# A minibinder for a Flavobacteriaceae rhodanese domain-containing protein

A site that mixes exposed aromatic rings with acidic and basic side chains poses a chemical problem: a binder has to cover the nonpolar surface while accommodating charges of both signs around it. The target here, a rhodanese domain-containing protein from Flavobacteriaceae, presents such a site to a three-helix minibinder of 76 residues. All structures and binding effects described here are computed, and none has been measured.

Target sequence: MFNCKAQNDDIVTKVTPEELEVLLKEQKEMKLIDVRTPEEFGAGHISRAENINFFSENFSKSLAELDKEEPLVIYCKSGRRSGKSIAIFKELGFTKIYELEGGVLNWKSKDFEVKTK

Starting binder: SEEELEKLIQKQIDELMRLMVEEDEETKRIEDKLFDLGFKIGKYKAQGNKRKLRETRLKMINELRKTIKQMEKKNQ

Computed backbone of the complex, before any changes:
């Protein structure tokens, strides 16, 4: 019997804001990718995040340049864009990524800080 | 120039994202369409297909213009 949101995408592990904070602290080499627009990123993003714009014509190319062997976390505003990005990661040959559950909105709702630079 | 078209697309995307205040089925369809067009542009750019690249950028610009107008009316 299937109920609502199972997070059973075979390459994705969803993480809470609390879990993400731990991952970032423990894994200094963890890549954190904000797939929102540059304007959204500039208005406030998670520390250490790199911006790779979901709507950019270079989106797939930029993702392809990421190290598939390095741990990677992605997020967007609410999880919708990052969730849609999973198909691209699979096509590029990624086998494991983390996704911030509920995106930056969830992060902020738990009073975690964002940067504006 | 192609650089000017690329910059206009980004500016239009930023404007549209500011107008899409609700996350509903309409905004989801809009985002999907914009993603698909951006993906096609990236593909044609990688292929060196300058004609299709320009054509698809112009298509995206027209789509963004129409969608921005629709969202402006919806928000009034």
């Amino acid at each position: 019997m299937f109920n609502c949101k199972a997070q059973n995408d075979d390459i994705v592990t969803k993480v809470t804001p609390e879990e993400l904070e731990v991952l970032l602290k423990e894994q200094k080499e963890m890549k954190l990718i904000d797939v929102r627009t540059p304007e959204e990123f500039g208005a406030g993003h998670i520390s250490r995040a790199e911006n790779i714009n979901f709507f950019s014509e270079n989106f797939s190319k930029s993702l392809a340049e990421l190290d598939k062997e390095e741990p990677l976390v992605i997020y967007c505003k609410s999880g919708r864009r990052s969730g849609k990005s999973i198909a691209i990661f699979k096509e590029l040959g990624f086998t494991k990524i983390y996704e911030l559950e509920g995106g930056v909105l969830n992060w902020k709702s738990k009073d975690f800080e964002v940067k504006t630079k | 120039s192609e650089e000017e078209l690329e910059k206009l697309i980004q500016k239009q995307i930023d404007e549209l994202m500011r107008l899409m205040v609700e996350e509903d089925e309409e905004t989801k369809r809009i985002e999907d369409k914009l993603f698909d067009l951006g993906f096609k542009i990236g593909k044609y750019k990688a292929q060196g297909n300058k004609r299709k690249l320009r054509e698809t950028r112009l298509k995206m610009i027209n789509e963004l213009r129409k969608t921005i107008k629709q969202m402006e009316k919806k928000n009034q």

Each design makes replacements in the parent sequence, meaning the best binder so far, and is compared with it.

## The binder loop and the target's basic edge

Binding after Glu23Tyr is predicted to weaken. Binder Glu23, in the loop between helices 1 and 2, hydrogen bonds to target Ser78. Tyrosine gives up that bond and rests against target Lys77 and Arg80. Helix 2 also suffers: its Glu31 and Leu34 lose touch with target Phe55, and its Phe35 with target Phe59.

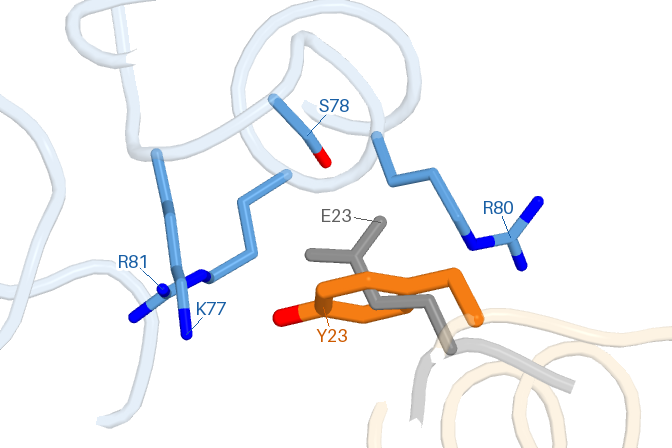
Glu23Tyr near target Lys77, Ser78, Arg80 and Arg81, with the old side chain in gray, the new one in orange and target residues in blue. Here and below, any dashes link polar atoms that lie close in one sampled model; the text follows the consensus of the predictions, so the two can differ.

According to the prediction, the Glu23Gln/Asp24Ile variant binds far worse than the parent sequence. In the parent, Glu23 bonds to target Ser78, while Asp24 has no lasting partner. The variant cannot be placed reliably, so its contacts are unknown. Removing both acids near a basic surface may be the cause.

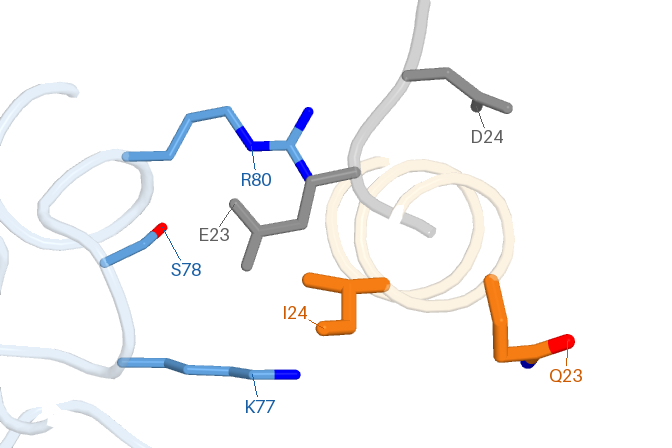
Glu23Gln/Asp24Ile superimposed on the parent's pose, beside target Lys77, Ser78 and Arg80.

With Glu23Gln alone, the complex is expected to form less readily. Glutamine keeps the hydrogen bond to target Ser78, which suggests that glutamate's negative charge also contributes, plausibly by attracting target Lys77 and Arg80. The milder loss implies that Asp24Ile adds to the damage in the previous design.

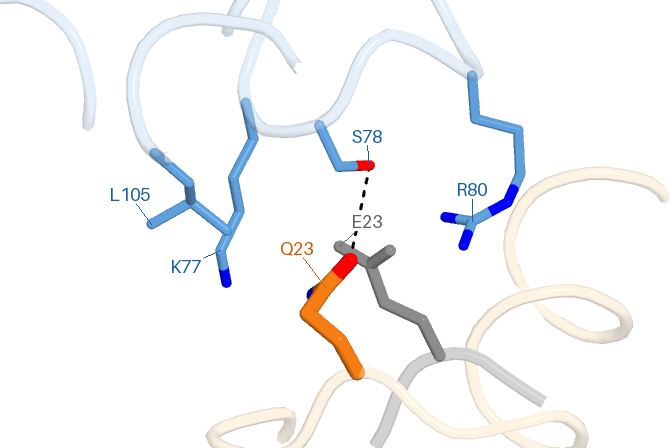
Glu23Gln with target Lys77, Ser78, Arg80 and Leu105.

## Helix 1 and the target's acidic residues

The sequence containing Glu6Lys/Arg18Glu is predicted to bind about as tightly as the parent, and is not kept. Lys6 still lies against target Glu57 but removes a pairing of like charges. Glu18 creates such a pairing with target Glu39, where arginine makes a salt bridge. The two effects may cancel.

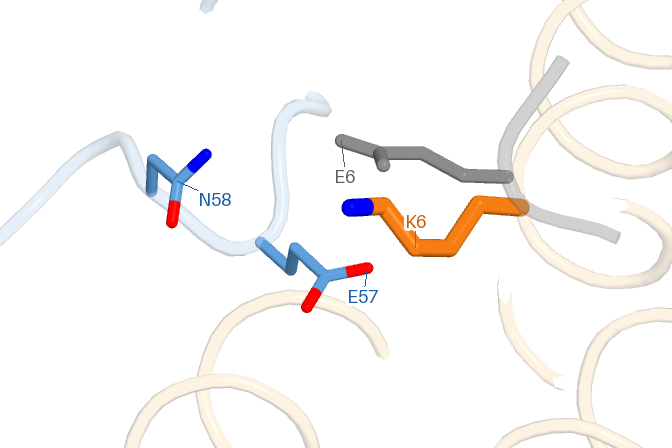
Glu6Lys beside target Glu57 and Asn58.

Predicted binding after Met17Arg falls sharply. Methionine lies against target Phe55, whereas arginine turns to target Thr37 and forms a salt bridge with target Glu40, close to the target's positive Lys77 and Arg81. Binder Asp14 also loses its packing against target Glu39. The new salt bridge apparently cannot repay the repulsion and the lost nonpolar contact.

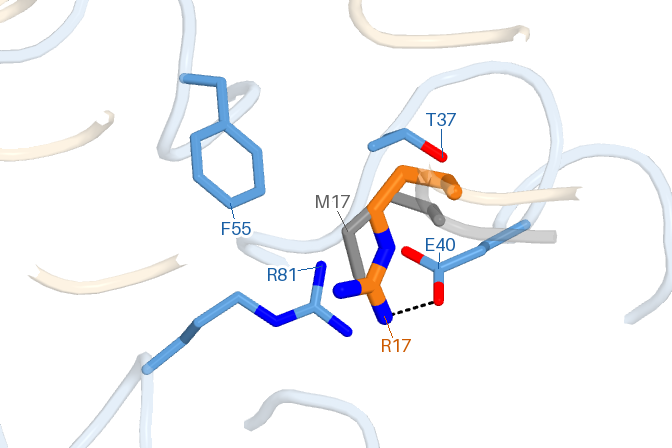
Met17Arg among target Thr37, Glu40, Phe55 and Arg81.

The Arg18Val variant is computed to bind worse than the parent sequence. Arginine both touches target Glu39 and pairs with its charge, while the short valine makes no lasting contact. This fits the idea that the salt bridge is useful and that Lys6 offsets its loss in the earlier double replacement.

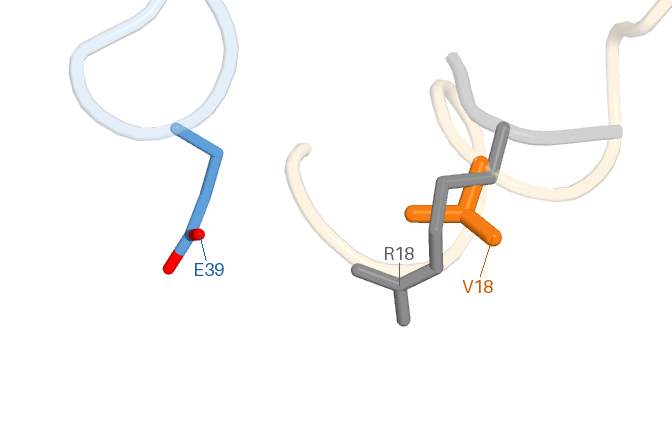
Arg18Val opposite target Glu39.

Upon Asp14Glu/Met60Lys, the modelled complex forms much more readily, and this design becomes the parent sequence. Glu14, like aspartate, sits against the similarly charged target Glu39. With an extra methylene, however, it also hydrogen bonds to target Thr37 and the backbone of Glu39. On helix 3, Lys60 grazes target Phe55, where methionine has no steady contact. The new hydrogen bonds are a plausible explanation, but neither replacement is tested alone.

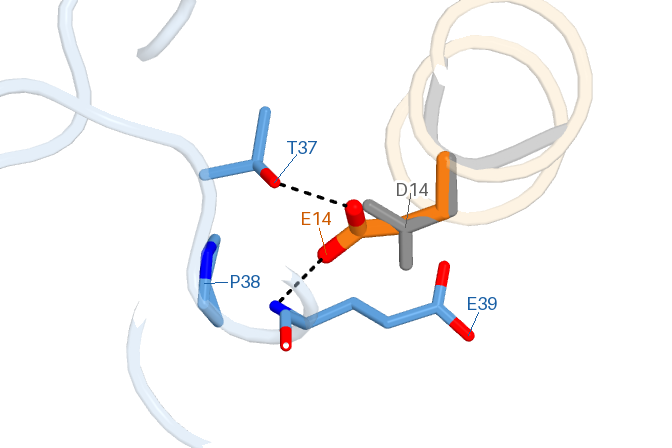
Asp14Glu with target Thr37, Pro38 and Glu39.

## The interface rim and the surface beyond it

The sequence containing Phe39Leu is predicted to bind more tightly, and the replacement is carried forward alongside Glu14 and Lys60. On binder helix 2, phenylalanine only brushes target Ser60 and Ile88, whereas leucine settles against Ile88. The smaller, branched side chain probably fits this edge of the nonpolar patch better than a flat ring.

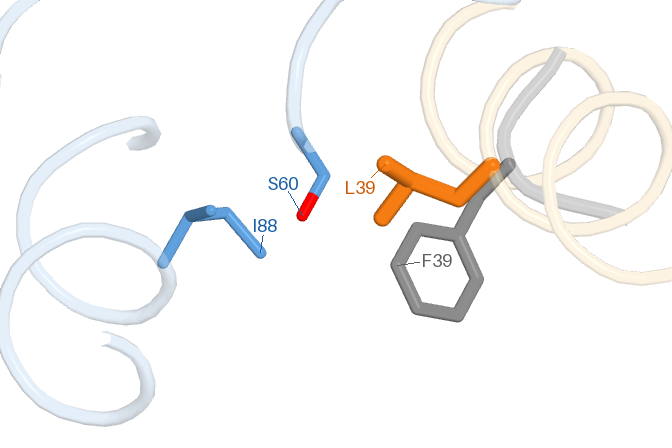
Phe39Leu beside target Ser60 and Ile88.

Binding after Lys74Arg is predicted to be essentially unchanged, so the parent sequence stays. Neither side chain, near the end of helix 3, holds a contact with the target, and the positive charge is conserved.

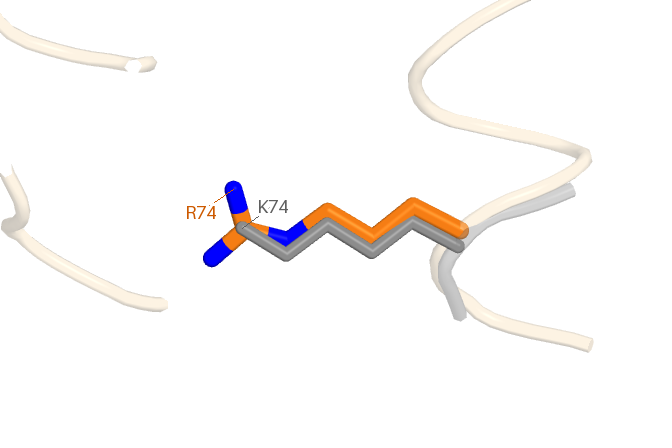
Lys74Arg, with no target residue close enough to draw.

According to the prediction, the Gln12Leu variant binds much like the parent sequence, and it is not retained. Although this helix 1 position adjoins the binder's interface residue Ile13, neither glutamine nor leucine engages the target, so the added nonpolar surface presumably has nothing there to cover.

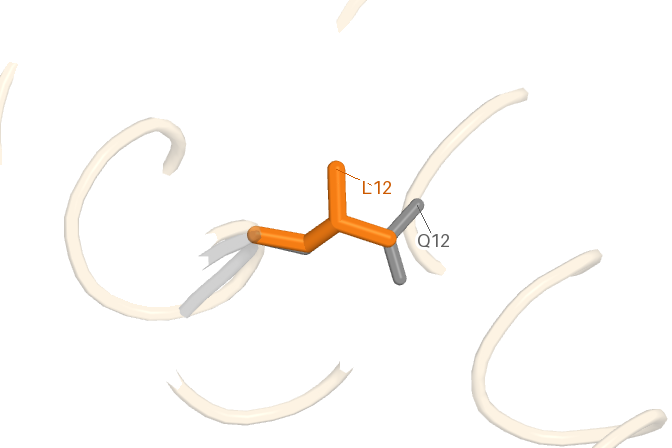
Gln12Leu, with no target residue near enough to appear.

## The loop, the aromatic patch and helix 3

With Glu23Leu/Phe35Ala, the complex is expected to form far less readily. In the current parent, Glu23 bonds to target Ser78 and leans on target Arg80, while Phe35 nestles among target Phe54, Phe59, Lys84 and Ile88. No dependable bound arrangement emerges for the variant. Losing the loop's acid and losing the large ring could both be costly, and their shares cannot be separated.

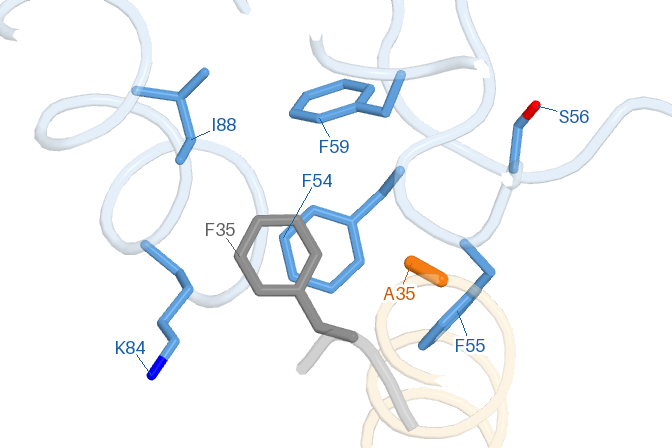
Phe35Ala overlaid on the parent's pose, amid target Phe54, Phe55, Phe59, Lys84 and Ile88.

The sequence containing Glu23Asn/Asp24Glu binds much more loosely in the prediction. Asn23 keeps neither the bond to target Ser78 nor the contact with target Arg80, and Glu24 lacks the backbone hydrogen bond that Asp24 now makes to Arg80. Hydrogen bonds from binder Thr27 to target Arg80 and from binder Lys60 to the backbone of target Phe55 also disappear, although binder Asp36 gains a salt bridge with target Lys84. An acid at position 24 alone seems insufficient to hold this loop in place.

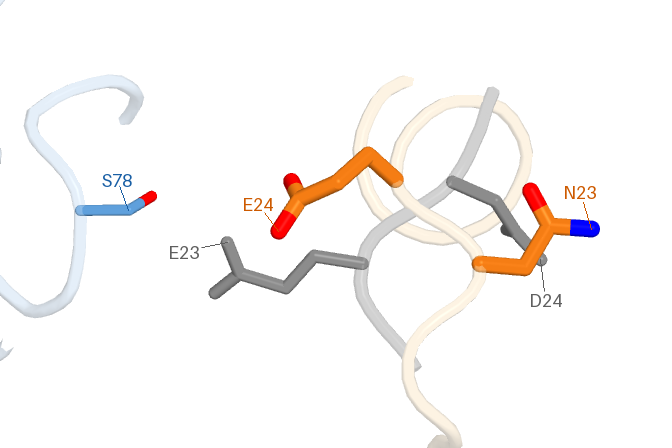
Glu23Asn/Asp24Glu near target Ser78, with the parent binder superimposed on the new pose.

Computed binding after Lys50Tyr stays about the same, and the replacement is not adopted. Neither residue at this helix 3 position has a steady target partner. Binder Glu14 loses its hydrogen bond to target Thr37, and the contacts do not explain why this carries no evident cost.

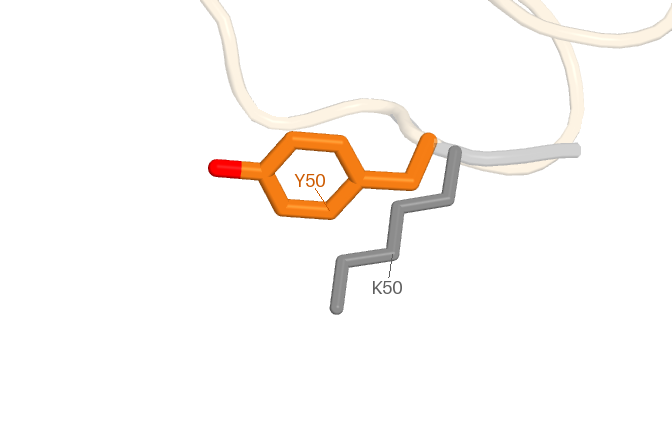
Lys50Tyr, with no target residue within drawing range.

## The binding face of helix 2

The Glu14Ile/Phe35Tyr variant is predicted to bind far worse than the parent sequence. Ile14 still touches target Glu39 but cannot make glutamate's hydrogen bonds. Tyr35 keeps target Phe54, Phe59 and Lys84 as neighbors and loses Ile88. Binder Arg18 also stops packing against target Glu39, and the loop loses its contacts with target Arg80. Either the missing bonds or a hydroxyl in a largely nonpolar patch could be responsible.

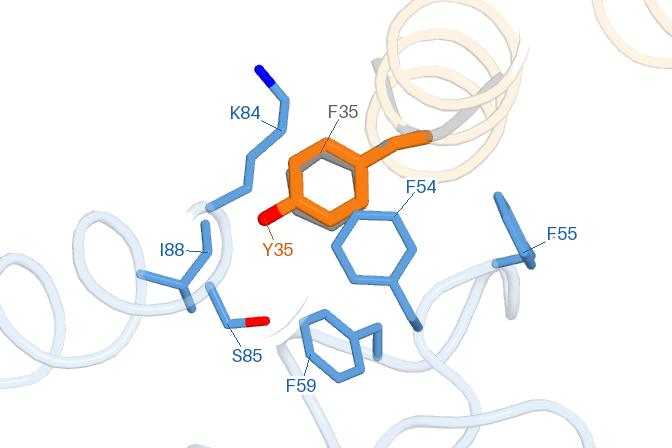
Phe35Tyr among target Phe54, Phe55, Phe59, Lys84, Ser85 and Ile88.

Upon Phe35Trp, the modelled complex forms much less readily. Tryptophan touches the same target residues as phenylalanine, but other contacts along helix 2 give way: Thr27 loses its hydrogen bond to target Arg80, Glu31 its packing with target Phe55, and Asp32 its packing with target Lys84. The larger ring may prop the helix away from the surface.

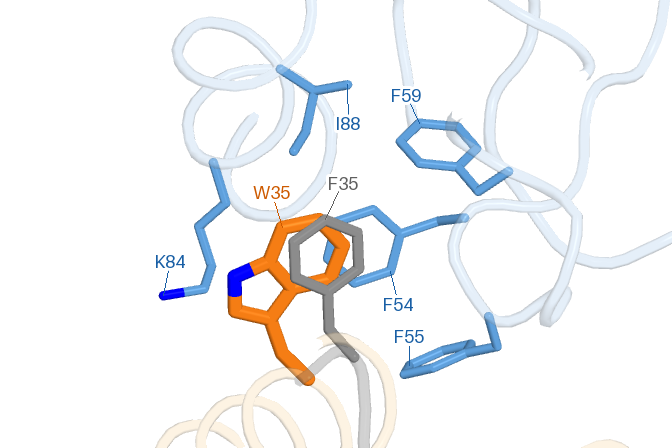
Phe35Trp with target Phe54, Phe55, Phe59, Lys84 and Ile88.

The sequence containing Gly42Ile is expected to bind far more loosely. Glycine scarcely reaches target Glu57, while isoleucine presses against it. Binder Gln10 gains hydrogen bonds to target Asn53 and the backbone of target Phe55, but binder Glu14 trades its bond to target Thr37 for simple packing. The backbone bond from binder Asp24 to target Arg80 and the packing of binder Asp32 against target Lys84 are lost. Such scattered changes suggest that bulk here shifts the whole binder.

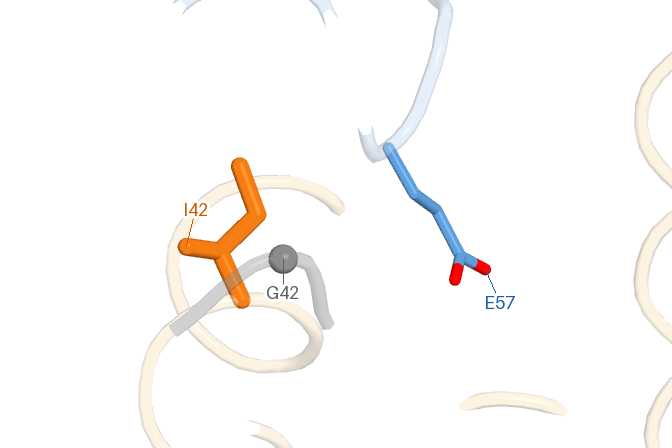
Gly42Ile next to target Glu57.

Binding after Gly38Val/Lys45Arg is predicted to drop steeply. Arg45 preserves lysine's salt bridge to target Glu57 and hydrogen bond to target Asn58. Gly38 skims target Ser56 and Glu57, whereas valine meets target Phe55. Binder Asp32 gains a salt bridge with target Arg80, but binder Glu23 no longer lies against that residue, and binder Glu14 loses its hydrogen bonds. Crowding by valine is a reasonable inference, though the replacements are not tested separately.

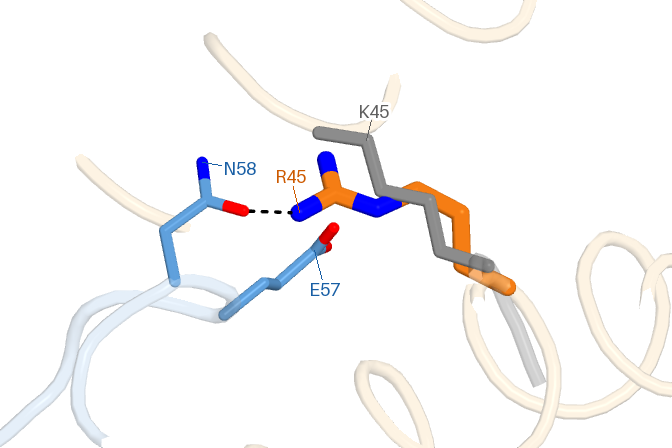
Lys45Arg beside target Glu57 and Asn58.

## The whole interface

The best design overall is Asp14Glu/Phe39Leu/Met60Lys. It has a confidently modelled interface and is predicted to bind far better than the starting binder.

Final sequence: SEEELEKLIQKQIEELMRLMVEEDEETKRIEDKLFDLGLKIGKYKAQGNKRKLRETRLKKINELRKTIKQMEKKNQ

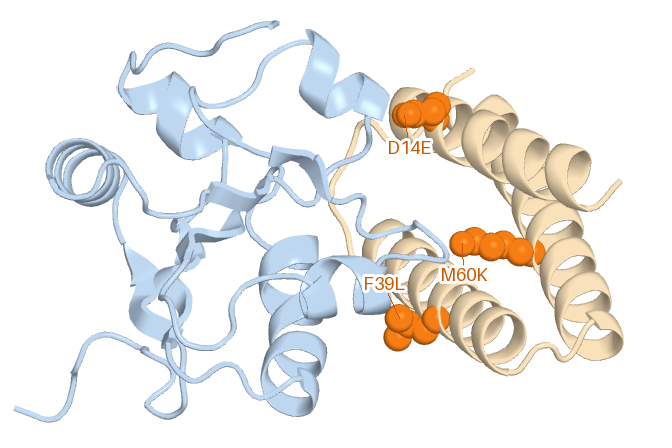
The final complex, with the target in pale blue, the binder in pale orange and the side chains from Asp14Glu/Phe39Leu/Met60Lys as orange spheres.

The predictions favor a closely fitted nonpolar center. Binder Ile13, Met17 and Leu34 cover target Phe55, binder Phe35 sits among target Phe54, Phe59, Lys84 and Ile88, and binder Leu39 adds contact with Ile88. Phenylalanine is preferred at binder position 35 and glycine at 42, and probably glycine at 38 too.

Around that center, they favor polar side chains of suitable charge and reach: binder Glu23 at target Ser78 and Arg80, with binder Asp24 alongside, and binder Arg18 at target Glu39. Binder Glu14 and Lys60, favored as a pair, hydrogen bond to the target backbone. The model also pairs binder Glu31 and Asp32 with target Arg80 and Lys84, and binder Lys45 and Arg57 with target Glu57, although no design isolates these salt bridges.

The predictions argue against neutralizing the binder's loop, putting arginine at position 17, shortening Arg18 to valine, or adding bulk where helix 2 meets the target. The replacements tried away from the interface, at binder positions 12, 50 and 74, make little predicted difference.